# A minibinder against an archaeal Holliday junction resolvase

A tryptophan set in an aspartate- and asparagine-rich loop was the landmark of this site on an archaeal Holliday junction resolvase. All structures and binding outcomes here were computed, and none was tested by experiment.

Target: MNEEDLRTIVIRDLQAKGINVMNFKSGTFDLMVEGSNPLILELKMITVGGKKGFIEKENVHKKGFAFTEDQTHEILKSKFPVYVLANDGHDYYLFNPKWVKFQVEELKGHDQAIVYEFRWNDNDWNVVPPTTYDEAIISIVRIVSRR

Starting binder: MSELEKKTPEEVAEELYEEISKMNLSEKEKYELFKKKAKEVIEYYAELVKEDKVDYVDIIELQDYFFDYRFEDGKIVYIKGSGNGFAYLLRKLK

A model of the two together, with the target as the first chain:
């Protein structure tokens, strides 16, 4: 399943639960999920080990994904919380805005990055545990509906 | 079942911070221990999600509070909304 397929399914399933979703077809981010606590939802496909030829020895088994340069800038300035829904074909991760912002800040503080890529091991203390697709969707519904 | 209230994510984070702060450890050792204990608490909650006792979103909220503890001027401080200051400060000090 690619990112476009995931976007279609996520929109369908959120709408089926009564949630309004704005699809940013040509924008910096993928979705605005509306509600009492609206959020931006970025969809990412996880890879292992990063790009060929750029893999550091310590990253060879790490899961990760990348942001575009525009996304890194907007994450730092965004007035809405930015969540990332990532999947590796089996597990789903719903990354919270503080984690996302922290990772972007790390990339920009490191040096002039050619690749805006995050890598993690599931043993890393600050990585949310993997979950199911359905639980991730229910969690998004709960977040935007909180009051 | 006990009448023990389920602790809020904020209460869990605060209790962990207080426990570690009292230890006779260096600030770096306290930070490493905090990371280990925070991971253990998150893994415990992940098991509770599988048992339908808490929601996955509660783990997300718990991590939010763990990320608010910052390492400033050699001291551990809590700044609501600040994010994962511990990891950020330590990486700057490398």
């Amino acid at each position: 399943m690619n990112e476009e397929d995931l976007r279609t399914i996520v929109i369908r399933d959120l709408q089926a639960k009564g949630i309004n979703v704005m699809n940013f077809k040509s924008g910096t981010f993928d979705l605005m999920v509306e509600g009492s606590n609206p959020l931006i939802l970025e969809l990412k496909m996880i890879t292992v080990g990063g790009k060929k030829g750029f893999i550091e020895k310590e990253n060879v088994h790490k899961k990760g994904f990348a942001f575009t340069e525009d996304q890194t800038h907007e994450i730092l300035k965004s007035k809405f919380p930015v969540y990332v829904l990532a999947n590796d074909g089996h597990d789903y991760y719903l990354f919270n805005p503080k984690w996302v912002k922290f990772q972007v800040e790390e990339l920009k503080g490191h040096d002039q990055a050619i690749v805006y890529e995050f890598r993690w091991n599931d043993n890393d203390w600050n990585v949310v545990p993997p979950t199911t697709y359905d639980e991730a969707i229910i969690s998004i519904v709960r977040i935007v509906s909180r009051r | 079942m006990s009448e023990l209230e389920k602790k809020t994510p904020e209460e869990v984070a605060e209790e962990l911070y207080e426990e570690i702060s009292k230890m006779n450890l260096s600030e770096k050792e306290k930070y490493e221990l905090f990371k280990k204990k925070a991971k253990e608490v998150i893994e415990y909650y992940a098991e509770l999600v599988k048992e339908d006792k808490v929601d996955y979103v509660d783990i997300i909220e718990l991590q939010d509070y763990f990320f608010d503890y910052r390492f400033e001027d050699g001291k551990i401080v809590y700044i609501k909304g600040s994010g994962n200051g511990f990891a950020y400060l330590l990486r700057k000090l490398k």

The binder's second and third helices met that tryptophan, W125, and the third also reached target K98 and R142. Each design was compared with the template, the best binder up to that point. Edited positions belong to the binder, and their contact partners to the target.

## Helix 3 and the W125 loop

Design 1 combined D64L, F66Y and R91Q. D64 had rested against K98, F66 had grazed W125, and R91 had no lasting partner. Predicted binding was far weaker, with no reliable placement on the target. Losing a negative charge beside a lysine may have contributed.

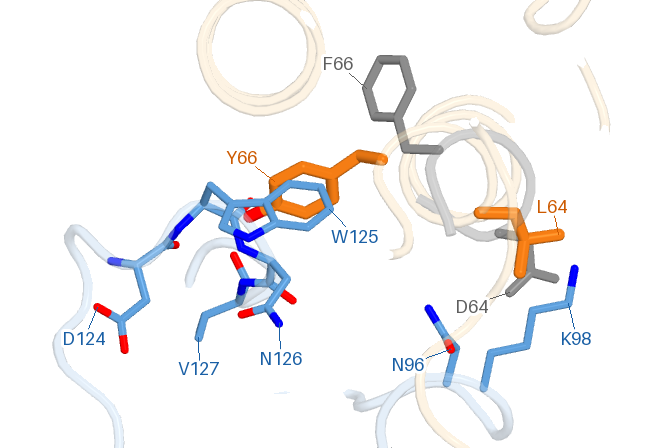
D64L and F66Y overlaid on the template pose near target K98 and W125, with old side chains gray, new ones orange and target residues blue. In every panel, a dashed line is a polar contact in that particular model; a bond that most other predictions lack is treated as absent in the text.

Design 2 carried I59A, Q63I, A87V and R91K. I59 had lain against P129, Q63 had touched V128 and hydrogen-bonded to the N126 backbone, and the others made no steady contact. The modelled interface deteriorated sharply, leaving the pose uncertain. Alanine probably covered less of P129, and branched isoleucine may have fitted poorly at 63.

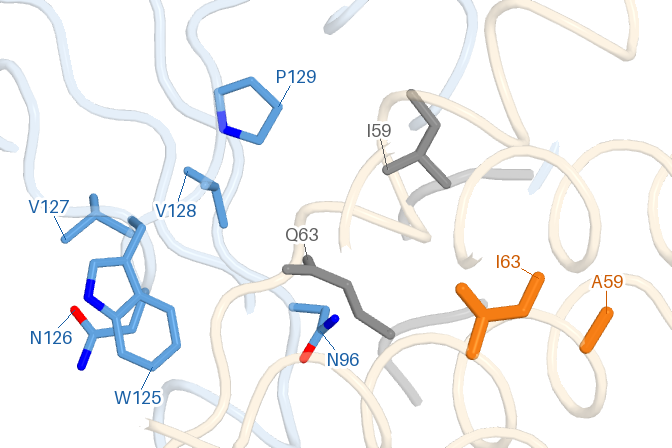
Q63I and I59A beside target N126, V128 and P129.

In design 3 the edits were A46L, Y56F, Q63I and D64I. A46 had touched P129, Y56 had hydrogen-bonded to the L94 and P129 backbones, and Q63 and D64 had faced N126 and K98. The predicted effect was strongly negative, and no dependable complex emerged. One suspect was the loss of the tyrosine hydroxyl that made those backbone bonds.

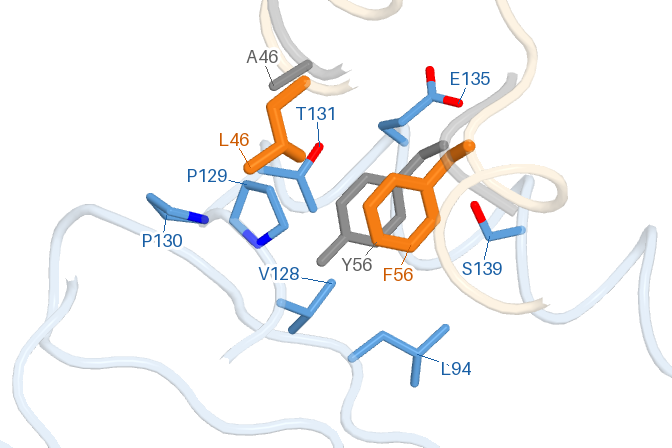
Y56F and A46L overlaid on the template pose near target L94 and P129.

Design 4 introduced Y31L, E61P and F67I. Y31 and E61 had only brushed W125 and R146, while F67 had nestled among K98, W99, W125 and N126. The set was predicted to weaken binding greatly, with no trustworthy pose. Proline may have distorted helix 3, or isoleucine lacked the reach needed at 67.

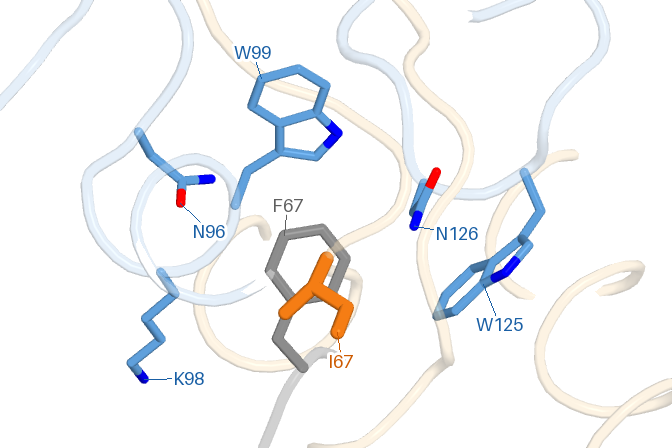
F67I overlaid on the template pose among target K98, W99, W125 and N126.

Design 5 brought together Y31I, Y56R and F66Y. Y31 and F66 had skimmed W125, and Y56 had sat against V128, T131 and E135. Predicted binding was again much weaker and the placement unresolved. Despite the nearby glutamate, arginine probably could not reproduce tyrosine's flat ring and precisely placed hydroxyl.

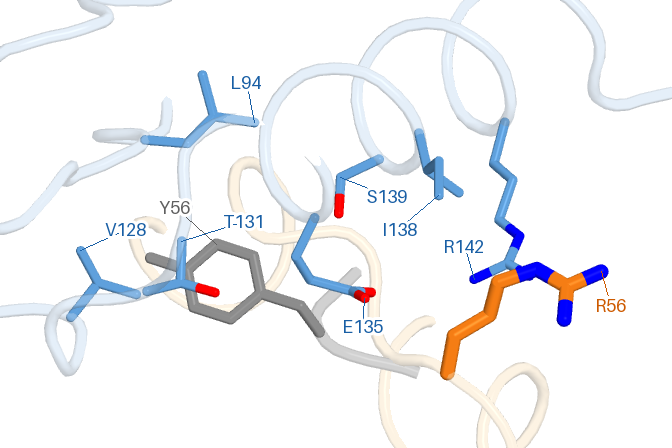
Y56R overlaid on the template pose near target V128, T131 and E135.

## The basic patches at K98 and R142

Design 6 tested I59A, D64F and D68E. I59 had covered P129, D64 had touched K98, and D68 had formed a salt bridge with that lysine. The modelled interface deteriorated severely and could not be positioned with confidence. Since D68E kept its charge, the smaller side chain at 59 and the bulky ring at 64 were likelier causes.

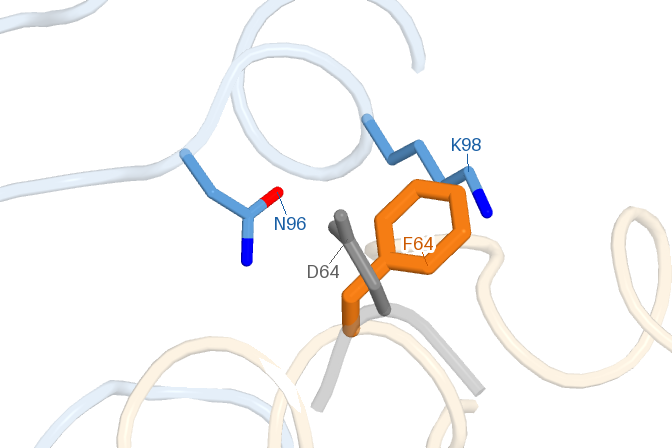
D64F overlaid on the template pose beside target N96 and K98.

Design 7 consisted of D55E, I79L and G85F. D55 had made a salt bridge with R142, while I79 and G85 had no regular partners. The predicted effect was positive, and this became the template. E55 kept the bridge, F85 lay against K98 and K101, and binder V57 gained contact with R142 and a backbone hydrogen bond to S139. The longer acid may have let helix 3 settle, while the ring could cover the lysines' nonpolar stems.

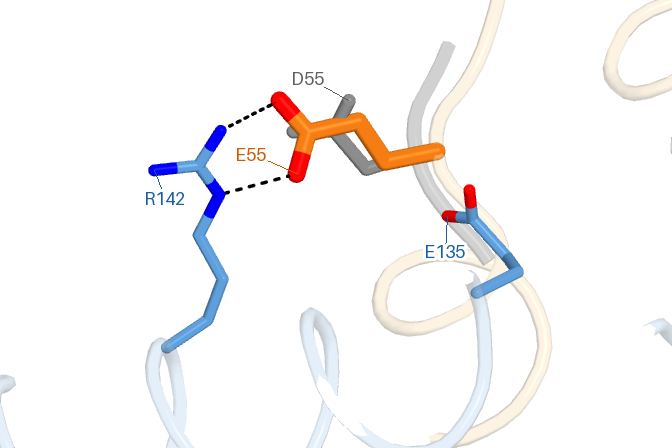
D55E with target E135 and R142.

## The loop from D122 to P129 and its neighbours

Design 8 contained A46S, Q63S and R70E. A46 had touched P129, Q63 had contacted N126 and V128, and R70 had leaned on F102. Predicted binding was weaker. The pose shifted: S46 stayed on P129, S63 bonded to N96 instead of the loop, and E70 lost F102. Binder Y56 and F67 also let go of V128 and K98, respectively. Serine was probably too short to span the loop from 63.

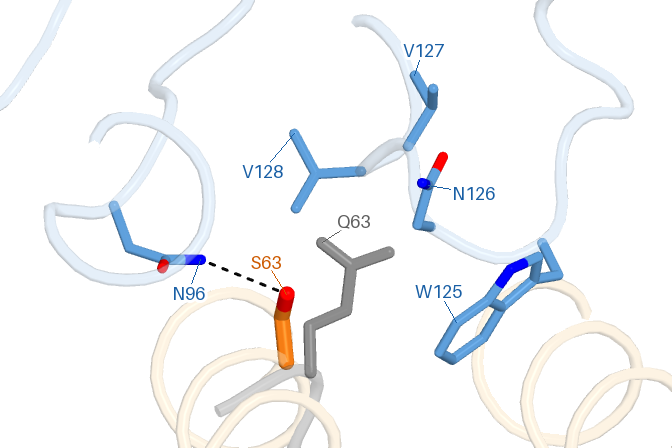
Q63S with target N96, N126 and V128.

K39M, A46K and L93V made up design 9. K39 had hydrogen-bonded to the D122 backbone and touched N123 and W125, A46 had met P129, and L93 had grazed E105. The modelled interface deteriorated drastically, with no credible pose. Methionine could not donate lysine's hydrogen bond, and a long side chain at 46 may have crowded P129.

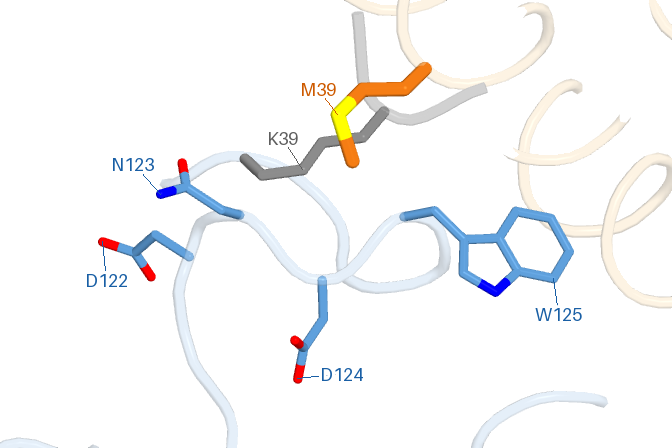
K39M beside the target loop from D122 to W125.

Design 10 used K35M, D64E and F85M. K35 had rested on W125, D64 had bonded to N96 beside K98, and F85 had covered K98 and K101. These edits were predicted to weaken binding. M35 kept its contact, E64 touched N96 without the hydrogen bond, and M85 disengaged. Binder A38 also left W125, and K39 lost its bond to D122. Glutamate may have been too long to bond with N96.

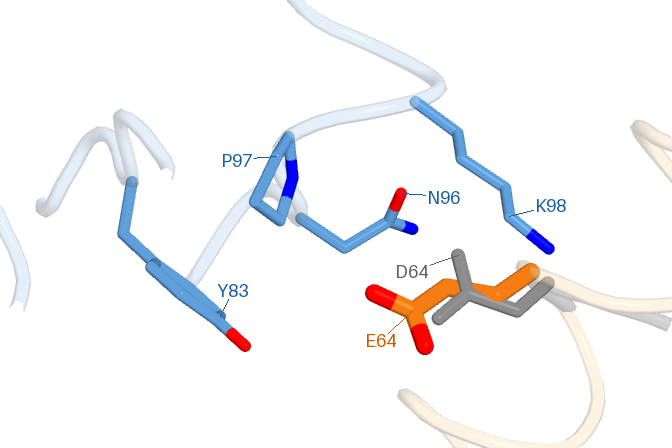
D64E near target N96 and K98.

Design 11 joined Q63R, D64E, F85Q and Y88F. The original residues had contacted, in order, N126 and V128, N96 and K98, K98 and K101, and F102. The predicted effect was heavily negative, and the binder found no reliable position. Changes at 64 and 85 may again have been costly, and arginine may have been hard to bury against V128.

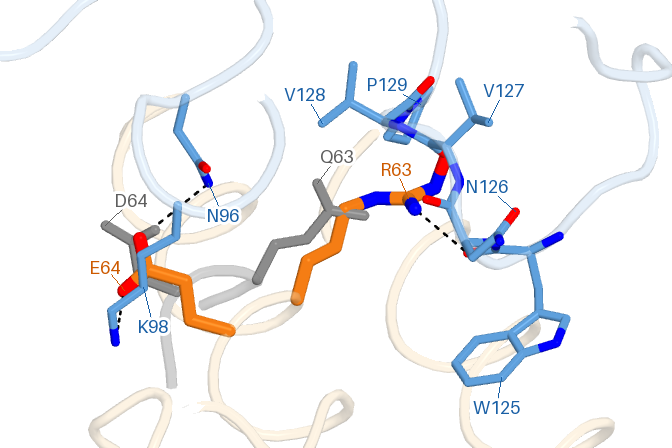
Q63R and D64E near target N96, K98, N126 and V128.

Design 12 comprised I42K, Q63M, S82D and N84R. I42 had touched P129, Q63 had lain along N126 and V128 with a hydrogen bond to the V128 backbone, and the others had no steady partners. The modelled interface improved, making this the template. K42 kept P129 and bonded to the D124 and V127 backbones, M63 retained the loop contacts without a hydrogen bond, D82 brushed K98, and R84 stayed free. Lysine's reach to backbone carbonyls plausibly outweighed the loss of the K39 bond to D122 and the Y56 contact with V128.

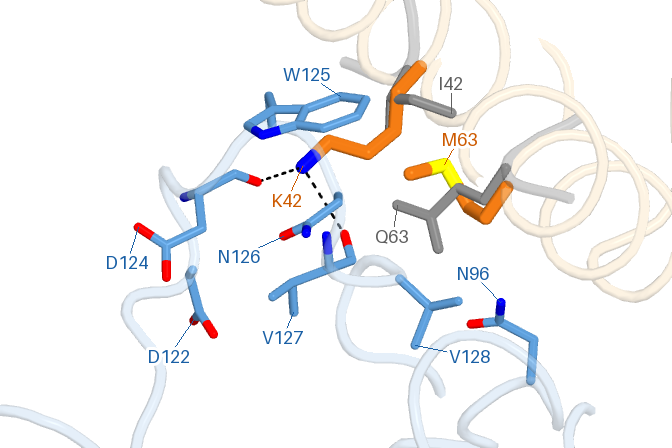
Q63M and I42K along target D124, N126, V127 and V128.

## The face around N96, K98 and F102

Design 13 applied I60V, F67M and D68S. I60 had touched L94 and N96, F67 had met K98 and F102, and D68 had been salt-bridged to K98. Predicted binding was stronger, and the edits were carried forward. V60 added Y83, M67 added W99 and N126, and S68 hydrogen-bonded to K98. Binder K39 and K42 gained bonds to the N123 and W125 backbones, respectively. Flexible methionine probably followed this uneven surface better than a ring or a short, branched chain.

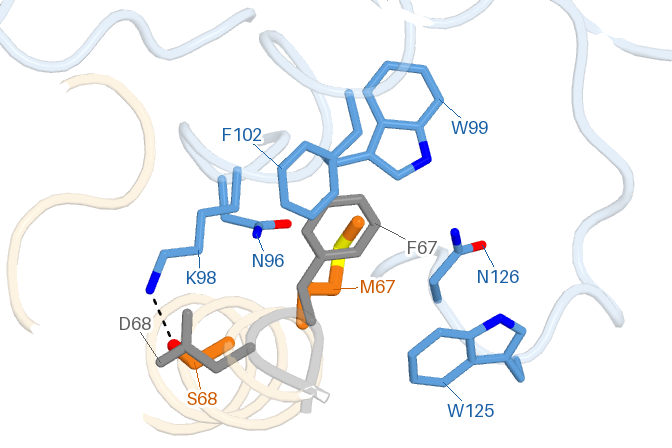
F67M and D68S among target K98, W99, F102 and N126.

Design 14 featured E61L, D64N and V77S. E61 had formed a salt bridge with R146, D64 had bonded to N96 and the K98 backbone, and V77 had no lasting contact. Predicted binding was essentially unchanged, so the template stayed. L61 touched R146, N64 kept the K98 bond but not the N96 one, and S77 remained free. Binder M67 traded W99 for W125, and the S68 bond to K98 gave way to one from the L79 backbone. This suggested that a short polar side chain at 64 mattered more than charge.

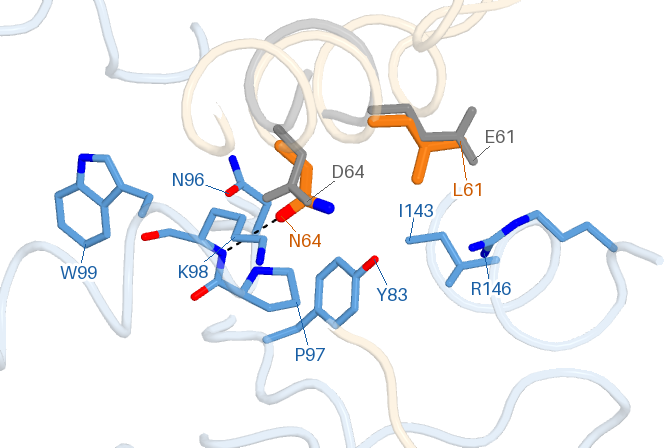
D64N and E61L with target N96, K98 and R146.

Design 15 involved K35G, R70H, D82E and R84Q. K35 had rested on W125, R70 had touched F102 and salt-bridged E105, D82 had grazed P81, and R84 had been unengaged. The predicted effect was negative. In a shifted pose, G35 hardly reached W125, H70 lost both partners, E82 skimmed K98 and K101, and Q84 stayed free. Some contacts formed elsewhere, but binder K39 and K42 lost their bonds to N123 and W125. Shortening the side chains at 35 and 70 probably loosened the fit.

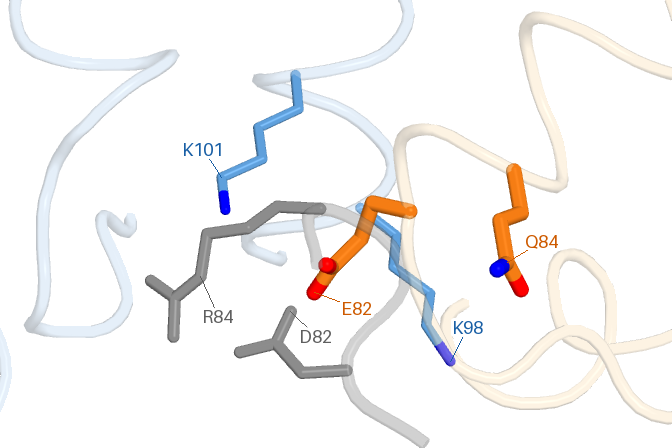
R84Q and D82E near target K98 and K101, with the old binder overlaid on the new pose.

## What the target wants

Design 13 was the best overall, with a confidently modelled interface and far stronger predicted binding than the start. It carried I42K, D55E, I60V, Q63M, F67M, D68S, I79L, S82D, N84R and G85F.

Final binder: MSELEKKTPEEVAEELYEEISKMNLSEKEKYELFKKKAKEVKEYYAELVKEDKVEYVDIVELMDYFMSYRFEDGKIVYLKGDGRFFAYLLRKLK

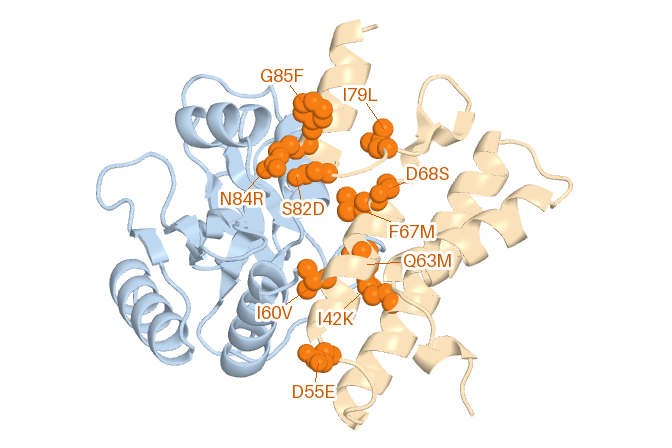
The final complex, with the target pale blue, the binder pale orange and side chains that differ from the start as orange spheres.

Edits always came in groups, so individual preferences remained inferences. On binder helix 2, the predictions favored lysine at 35 against target W125, lysines at 39 and 42 bonding to the loop backbone, and alanine at 46 beside P129. Around helix 3, they favored an acid at 55 for R142, tyrosine at 56, hydrophobic residues at 57, 59 and 60, and flexible methionines at 63 and 67. They also favored a short polar residue at 64, serine at 68 for K98, and arginine at 70 for F102 and E105. Phenylalanine at 85 accompanied a predicted gain, though it made no steady contact in the final model.

The predictions argued against replacing Y56, trimming I59, enlarging A46, placing proline in helix 3, putting isoleucine, serine or arginine at 63, and using hydrophobic or longer side chains at 64.